A site that mixes arginines and acidic groups with aromatic rings and leucines poses a double problem: a binder must cover greasy surface while giving nearby charges something in return for the water they lose. Here that site belongs to a peptidase M15B domain-containing protein from Pseudomonadota, and the binder is a nanobody. All structures and binding outcomes are predictions, with no measured affinities behind them.

Target sequence, possibly a single domain: MSDYIARITSLHAALGIPTDHTQLKALPPCQEATLLVPLGLDAFGRDQFAEPATADAWRTMQAAALAEGVVLQLASAFRSVDYQVGLIQRKLAQGQTIDAILQVSAAPGHSEHHTGRALDITTPNSEALEESFENTAAFTWLVQHAQQFGFQLSYPRNNPTGIVYEPWHWCYTPTATTTL

Starting nanobody: QVQLVETGGGLVQPGGSLRLSCTASGFPIRDYDLRWVRQAPGKGLEWLSGINVESGIITYADSVKGRFTISRDNAKNTLYLQMNSLQPDDTAVYFCAAQPGPSLLPPGQRHGKDYWGQGTQVTVSS

Here is the predicted structure of the unmutated complex.
């Protein structure tokens, strides 16, 4: 825990992200996964990876949707902290400010994709990573059924994190948080 | 301008080793999905190994696993393929290829154009 927090804090400093930036208060740190298994090719022909329990849950959910004629595909899954650093470095080199960058991108260590539990989901004949995903049979199915497989929509409209609405972003969060 | 250039091919005896290099210009390779592919005489393309841009995870085809090692040096903007225990069946033209990672694509585009090097010949023969 402290080694990871120290790592991402050092990366924030190197990128010029203030320690009191409002995004760091709004988005909790997300532990980077160290054990990952392949999910196969995503909709764009890229290999994707997730932590083992998430991979099992995804495969089960995907099969259940298909049995009802609904095709679920991946657009993205695990993203490393180093990848997120590179993304921000590129935007800085293009002349964007840290404040502008963090309006649309998570700081390194604060993306749910680091955990290997977050999936960006798409379906055939839909534009990936667009709000129009909400108009698909896949999104309707996910709203009704994803929770049974341990998946939650992380960024609904007007969510408290300030992240824009992302109907494609589903995170494996099995029942560990509901004890009372 | 985006360009990939392979070097390091040549003639080697069975059991020998070669290291191929693929130097990129016009883009930083850390932002691309990277792979090695080969084409033996009269045959189709065979994918060998790749590095996923979002995860950094390396994968290998079964035909080369344990003998070939992919690596990269982001500071030199170069992708490598270390090939050990080479056999006559490894004779081929070897290509590196790159696809832009998702962060390089405009909103609404999730699939980028593949870029390929010119290829370098590897011949394994006594």
């Amino acid at each position: 825990m402290s080694d990871y927090i120290a790592r991402i804090t050092s990366l924030h400093a190197a990128l010029g992200i203030p320690t009191d930036h409002t995004q760091l208060k709004a988005l909790p740190p997300c532990q980077e996964a160290t054990l990952l298994v392949p999910l196969g090719l995503d909709a764009f022909g890229r290999d994707q990876f997730a932590e083992p329990a998430t991979a099992d849950a995804w495969r089960t959910m995907q099969a259940a949707a298909l049995a009802e004629g609904v095709v679920l595909q991946l657009a993205s899954a695990f993203r490393s902290v180093d990848y997120q650093v590179g993304l921000i470095q590129r935007k800085l080199a293009q002349g964007q400010t840290i404040d502008a960058i963090l309006q649309v991108s998570a700081a390194p260590g604060h993306s749910e994709h680091h955990t290997g539990r977050a999936l960006d989901i798409t379906t055939p004949n839909s534009e990936a990573l667009e709000e129009s995903f909400e108009n698909t049979a896949a999104f309707t199915w996910l709203v009704q059924h994803a929770q049974q497989f341990g998946f939650q929509l992380s960024y609904p409209r007007n969510n408290p994190t300030g992240i824009v609405y992302e109907p494609w972003h589903w995170c494996y969060t099995p029942t560990a948080t509901t004890t009372l | 301008q985006v360009q990939l250039v392979e070097t390091g091919g040549g003639l080697v005896q069975p059991g020998g080793s070669l290291r191929l290099s693929c130097t990129a210009s016009g883009f930083p390779i850390r932002d691309y999905d990277l792979r090695w592919v080969r084409q033996a005489p009269g045959k189709g393309l065979e994918w060998l190994s790749g590095i996923n841009v979002e995860s950094g995870i390396i994968t290998y085809a079964d035909s080369v696993k344990g003998r070939f090692t992919i690596s990269r040096d982001n500071a030199k903007n170069t992708l490598y393929l270390q090939m050990n225990s080479l056999q006559p069946d490894d004779t081929a033209v070897y290509f590196c290829a790159a696809q832009p990672g998702p962060s390089l694509l405009p909103p609404g585009q999730r699939h980028g154009k593949d870029y390929w090097g010119q290829g370098t010949q590897v011949t394994v023969s006594s």

Numbering is sequential along each chain and follows no antibody scheme. Each step mutates the baseline, the best nanobody so far, and is compared with it.

## Step 1: D31F

Asp31, in the binder's CDR1 loop, forms a salt bridge with target Arg90. With D31F, computed binding holds about level. Phe31 rests against target Gly86 and Arg90, while binder Ser103 loses its hydrogen bond to Arg90. New packing may offset the lost polar contacts.

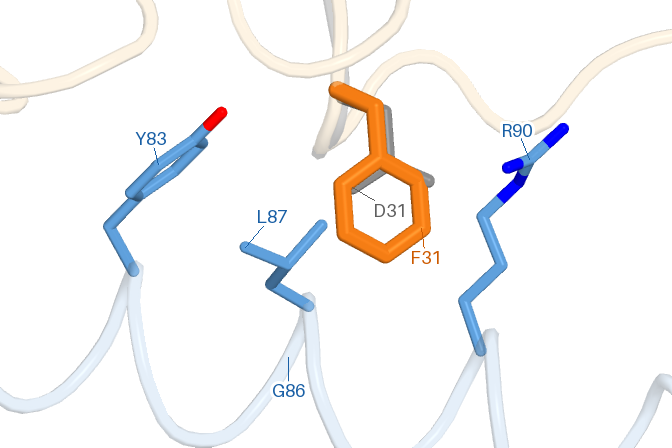
D31F near target Tyr83, Gly86, Leu87 and Arg90, with the old side chain gray, the new one orange and target residues blue. Dashes in these pictures mark polar contacts in a single prediction; the text goes by what most predictions agree on, which may be fewer bonds.

## Step 2: D31Y

D31Y replaces the same salt-bridging aspartate with tyrosine. Again computed binding scarcely moves. The contacts match those of phenylalanine, suggesting that the hydroxyl adds little.

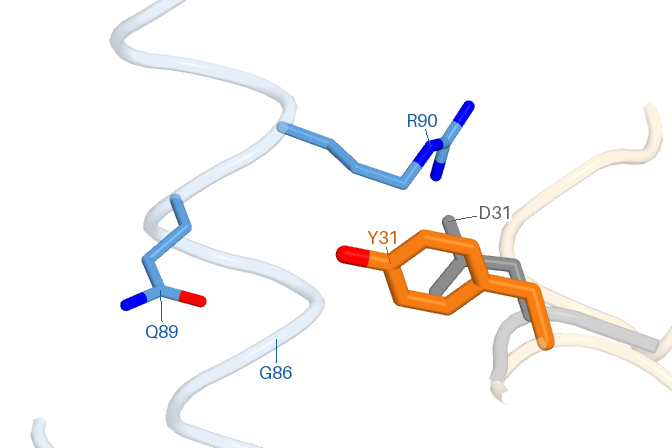
D31Y beside target Gly86, Gln89 and Arg90.

## Step 3: D31Y and S103A

D31Y now accompanies S103A, which removes a CDR3 serine that hydrogen-bonds to target Tyr83 and Arg90 and touches Leu87. Computed binding is essentially unchanged. Tyr31 meets target Gly86, while Ala103 lies against Tyr83 and Leu87 and bonds to Tyr83 through its backbone. The serine hydroxyl appears dispensable here.

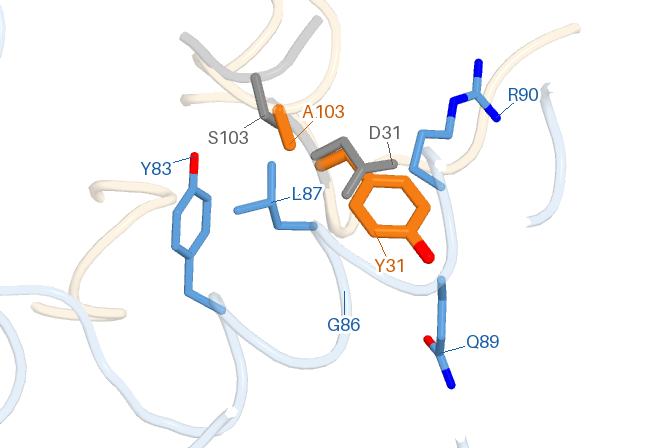
D31Y and S103A with target Tyr83, Gly86, Leu87 and Arg90.

## Step 4: Q99Y and R110F

Binder Gln99 hydrogen-bonds to target Arg46; binder Arg110 touches Phe44 and Leu129 and makes a backbone hydrogen bond to Arg46. When Q99Y and R110F make both aromatic, computed binding goes down sharply. No reliable pose emerges, so contacts cannot explain the loss or apportion it.

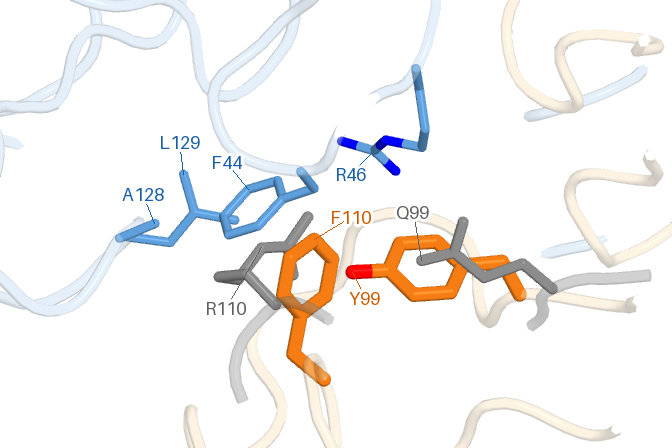
Q99Y and R110F with target Phe44, Arg46, Ala128 and Leu129.

## Step 5: E54D

E54D shortens a CDR2 glutamate that pairs with target Arg79, touches Tyr83, hydrogen-bonds to Gln48 and Ser76, and joins Ser80 backbone to backbone. Computed binding falls steeply, and the complex cannot be modelled with confidence. Since the charge is preserved, reach and geometry probably matter.

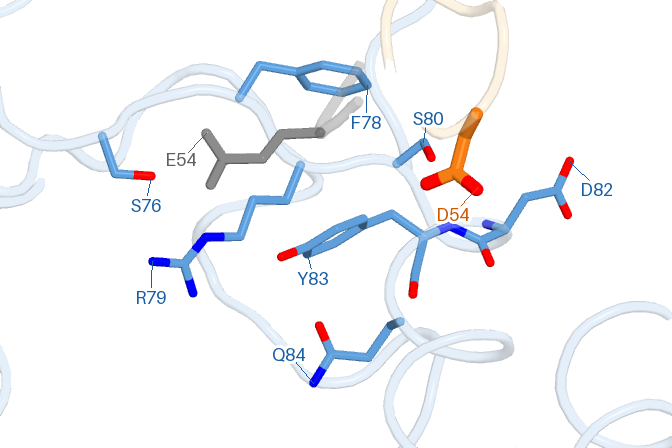
E54D laid onto the baseline pose, near target Ser76, Arg79, Ser80 and Tyr83.

## Step 6: D33W

Binder Asp33 forms a salt bridge with target Arg46. With D33W, computed binding goes up, and this variant replaces the starting design as the baseline.

Trp33 lies against Arg46, plausibly because a broad aromatic face suits arginine. Binder Thr59 and Gln99 gain hydrogen bonds to target Asp47 and the Phe44 backbone, respectively, which may help outweigh contacts lost by binder Glu54, Ile57 and Pro100.

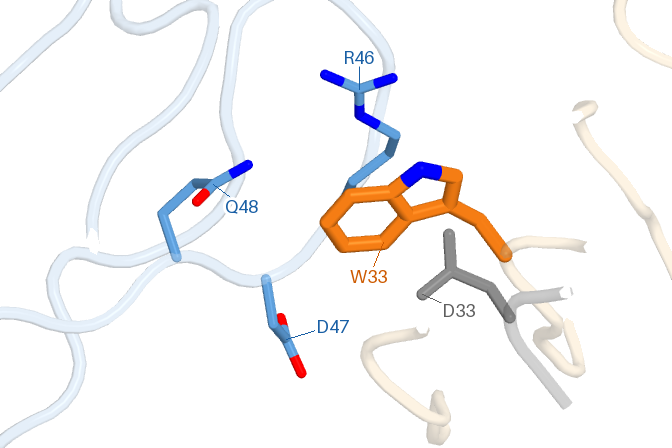
D33W beside target Arg46, Asp47 and Gln48.

## Step 7: W33D and G101P

W33D returns the tryptophan on target Arg46 to aspartate, and G101P replaces a CDR3 glycine that grazes target Tyr83. Computed binding rises, and both mutations carry forward.

The pose shifts: binder Asp33 and Glu54 both pair with Arg46, and binder Pro102 reaches target Phe44, although some other contacts lapse. Pro101 only brushes Arg46 and Tyr83, yet it is now the sole difference from the start. Proline restricts the backbone, so it may act by shaping the loop.

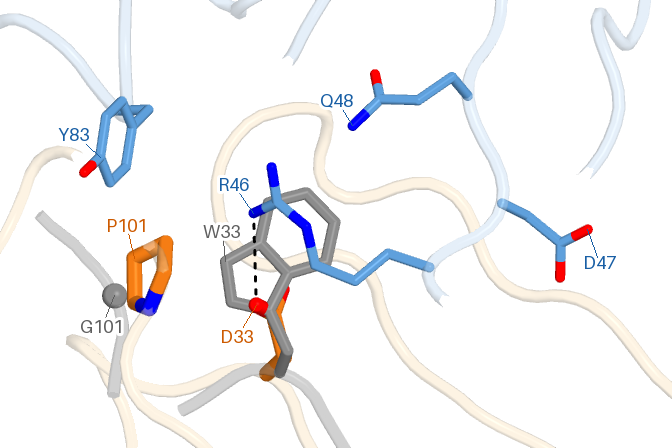
W33D and G101P with target Arg46, Asp47, Gln48 and Tyr83.

## Step 8: V53Y and E54S

V53Y and E54S change neighbours that both touch target Tyr83, the glutamate also pairing with Arg46 and Arg79. Computed binding goes down, so neither is kept. Tyr53 contacts target Arg46, Gln48 and Tyr83, and Ser54 hydrogen-bonds to Ser80 and the Phe78 backbone. Losing the salt bridges is a likely cost, though the tyrosine may share responsibility.

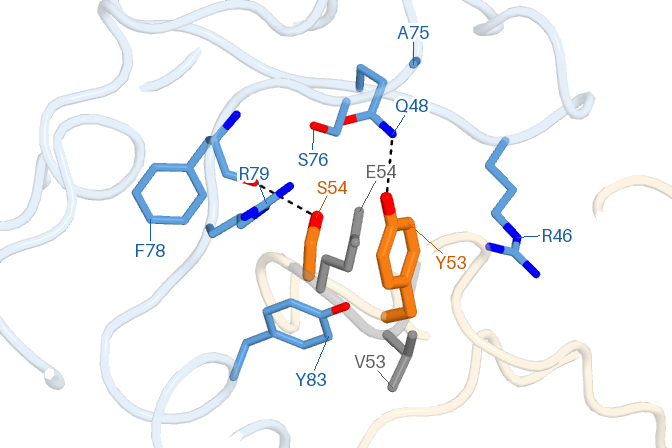
V53Y and E54S among target Arg46, Gln48, Phe78, Arg79 and Tyr83.

## Step 9: D31F and N52H

D31F removes the salt bridge to target Arg90, while N52H replaces an asparagine bonded to the backbone of target Asp47. Together they send computed binding up and enter the baseline.

Phe31 now spreads across target Tyr83, Gly86, Leu87 and Arg90. His52 keeps the backbone bond and adds packing against target Phe49. Broader burial probably helps, even though binder Glu54 loses its Arg79 salt bridge. D31F alone made little difference before the pose shifted, but neither mutation is isolated in this setting.

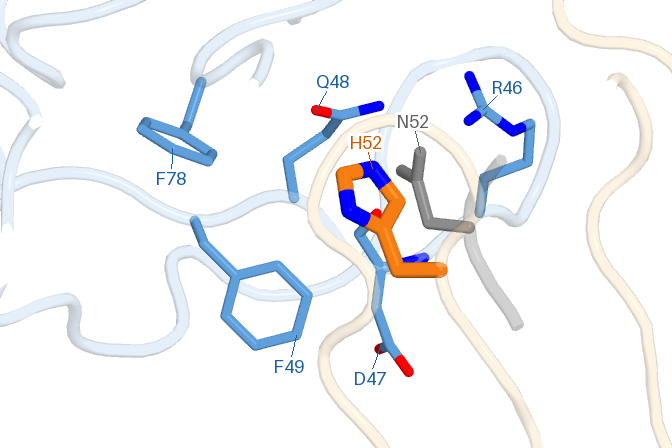
N52H near target Arg46, Asp47, Phe49 and Phe78.

## Step 10: P100A and S103E

P100A and S103E alter residues that now only skim target Arg46 and Leu129, respectively. A large drop in computed binding follows. Ala100 has no persistent partner, while Glu103 pairs with target Arg79 and hydrogen-bonds to Tyr83. Meanwhile, binder Pro101 slips off Arg46, and binder Arg110 loses Phe44 and Ala128. The new polar contacts may come at the expense of the loop's overall fit.

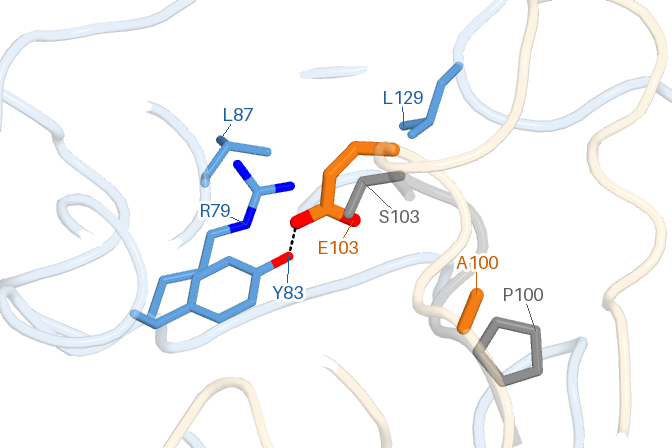
P100A and S103E with target Arg79, Tyr83, Leu87 and Leu129.

## Step 11: P101L and L104I

In the baseline, binder Pro101 rests on target Arg46, and binder Leu104 on target Arg90. With P101L and L104I, computed binding declines. Both contacts survive and Leu101 adds target Tyr83, but binder Val53 loses that ring and binder Arg110 loses its bond to Ala128. A less constrained loop could be responsible, as could isoleucine's different shape.

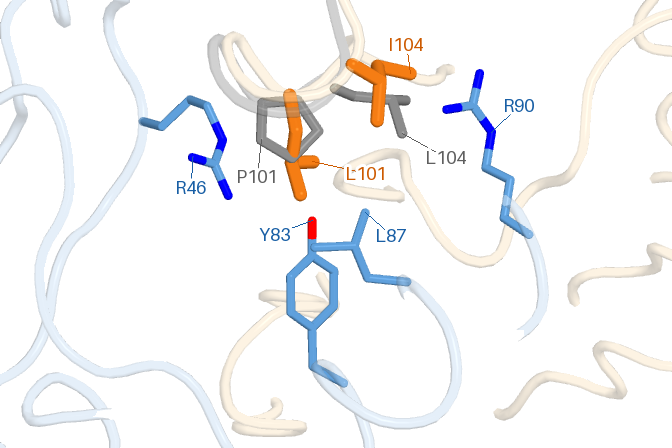
P101L and L104I with target Arg46, Tyr83, Leu87 and Arg90.

## Step 12: R110N

Binder Arg110 lies against target Phe44 and Leu129, hydrogen-bonds to the backbones of Ala128 and Leu129, and pairs with Glu130. R110N brings computed binding down. Asn110 makes no lasting contact with the target, suggesting that this position needs arginine's length, its charge or both.

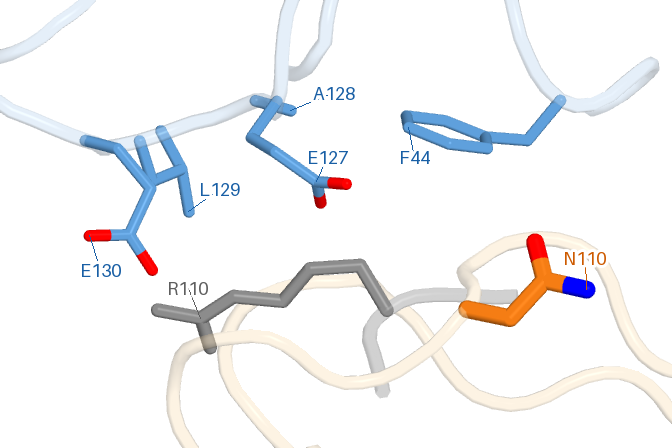
R110N near target Phe44, Ala128, Leu129 and Glu130.

## Step 13: P102K and R110Q

R110Q replaces the same arginine, and P102K replaces the proline on target Phe44. Computed binding again goes down. Lys102 meets target Leu129, while Gln110 touches Glu127 and hydrogen-bonds to Glu130 and the Ala128 backbone. Neutral glutamine may substitute poorly for a charged partner, but losing the proline could also matter, as binder Glu54 and Pro101 give up interactions with target Arg46.

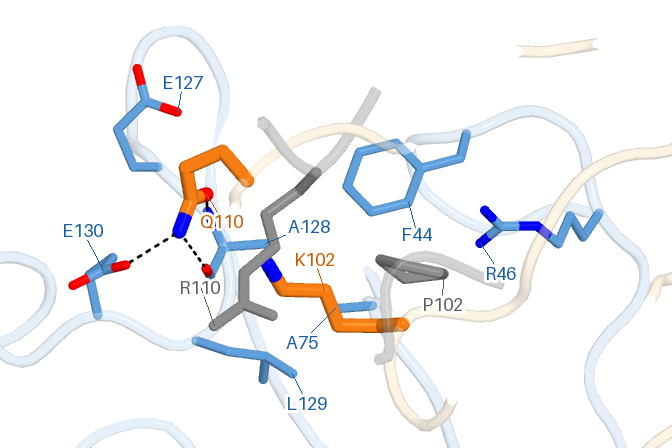
P102K and R110Q with target Phe44, Glu127, Ala128, Leu129 and Glu130.

## Step 14: E54W and Q99L

Binder Glu54 pairs with target Arg46 and contacts Arg79, Ser80 and Tyr83; binder Gln99 touches Arg46 and bonds to the Phe44 backbone. Under E54W and Q99L, computed binding plunges, leaving no trustworthy pose to interpret. Hydrophobic side chains may be unable to satisfy these polar surroundings.

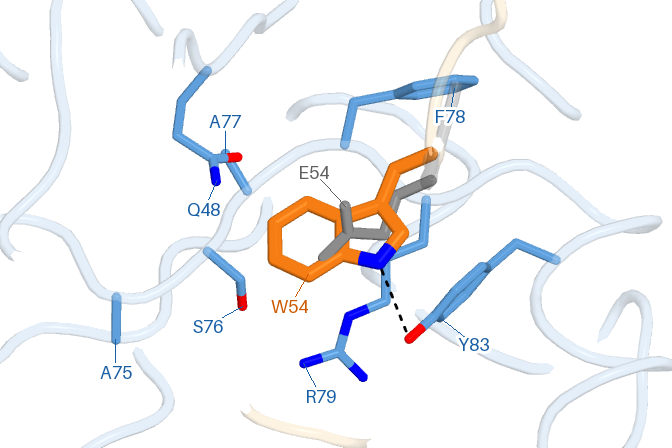
E54W among target Gln48, Ser76, Phe78, Arg79 and Tyr83.

## Step 15: P100A

P100A alone replaces the proline that grazes target Arg46. Computed binding stays about the same, and the baseline stands. Ala100 is equally peripheral, and a few contacts lost by binder Arg110 and His111 seem tolerable. The drop in step 10 therefore probably reflects S103E, alone or in combination, and the Arg110 losses seen in both steps do not explain it.

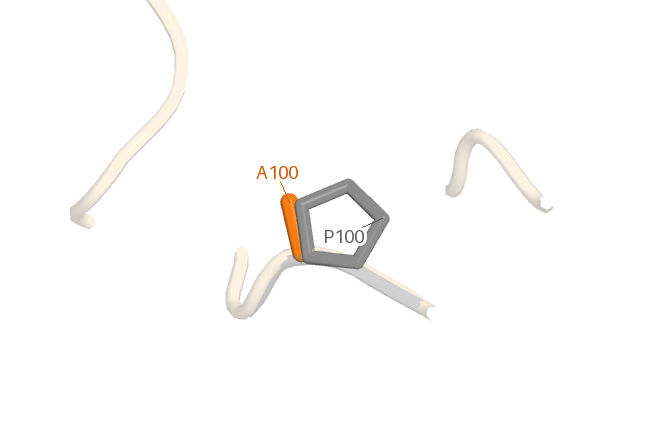
P100A, with no target residue close enough to be drawn.

## What the predictions favor

The best design is that of step 9. It carries D31F, N52H and G101P, and its computed binding is far above that of the start, with a confidently modelled interface.

Final nanobody: QVQLVETGGGLVQPGGSLRLSCTASGFPIRFYDLRWVRQAPGKGLEWLSGIHVESGIITYADSVKGRFTISRDNAKNTLYLQMNSLQPDDTAVYFCAAQPPPSLLPPGQRHGKDYWGQGTQVTVSS

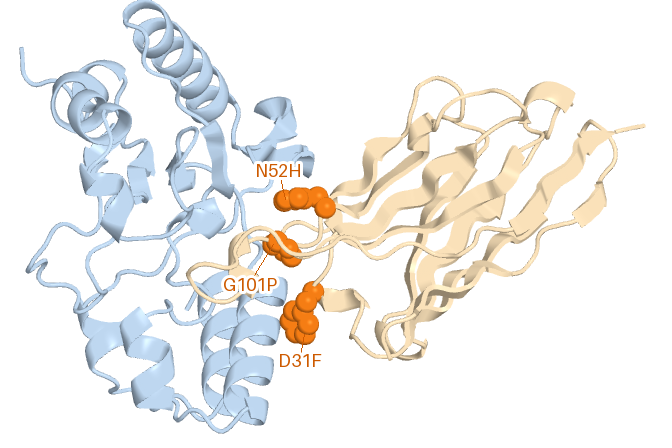
The final complex, with the target pale blue, the binder pale orange and the side chains changed by D31F, N52H and G101P as orange spheres.

The predictions favor complementary charges with enough reach: binder Asp33 and Glu54 around target Arg46, and binder Arg110 extending to target Glu130. Position 33 also accepts tryptophan in the starting background, whereas every variant that replaces Glu54 or Arg110 has lower computed binding.

Around these charges, the favored binder combines an aromatic ring at 31 against the target helix spanning Tyr83 to Arg90, a histidine at 52 that both hydrogen-bonds and packs, and a proline at 101 that probably steadies CDR3. Position 100 tolerates alanine. The models argue against shortening Glu54, neutralizing Arg110 and, probably, placing glutamate at 103. Bulky replacements for binder Gln99 remain suspect, though they appear only alongside other mutations.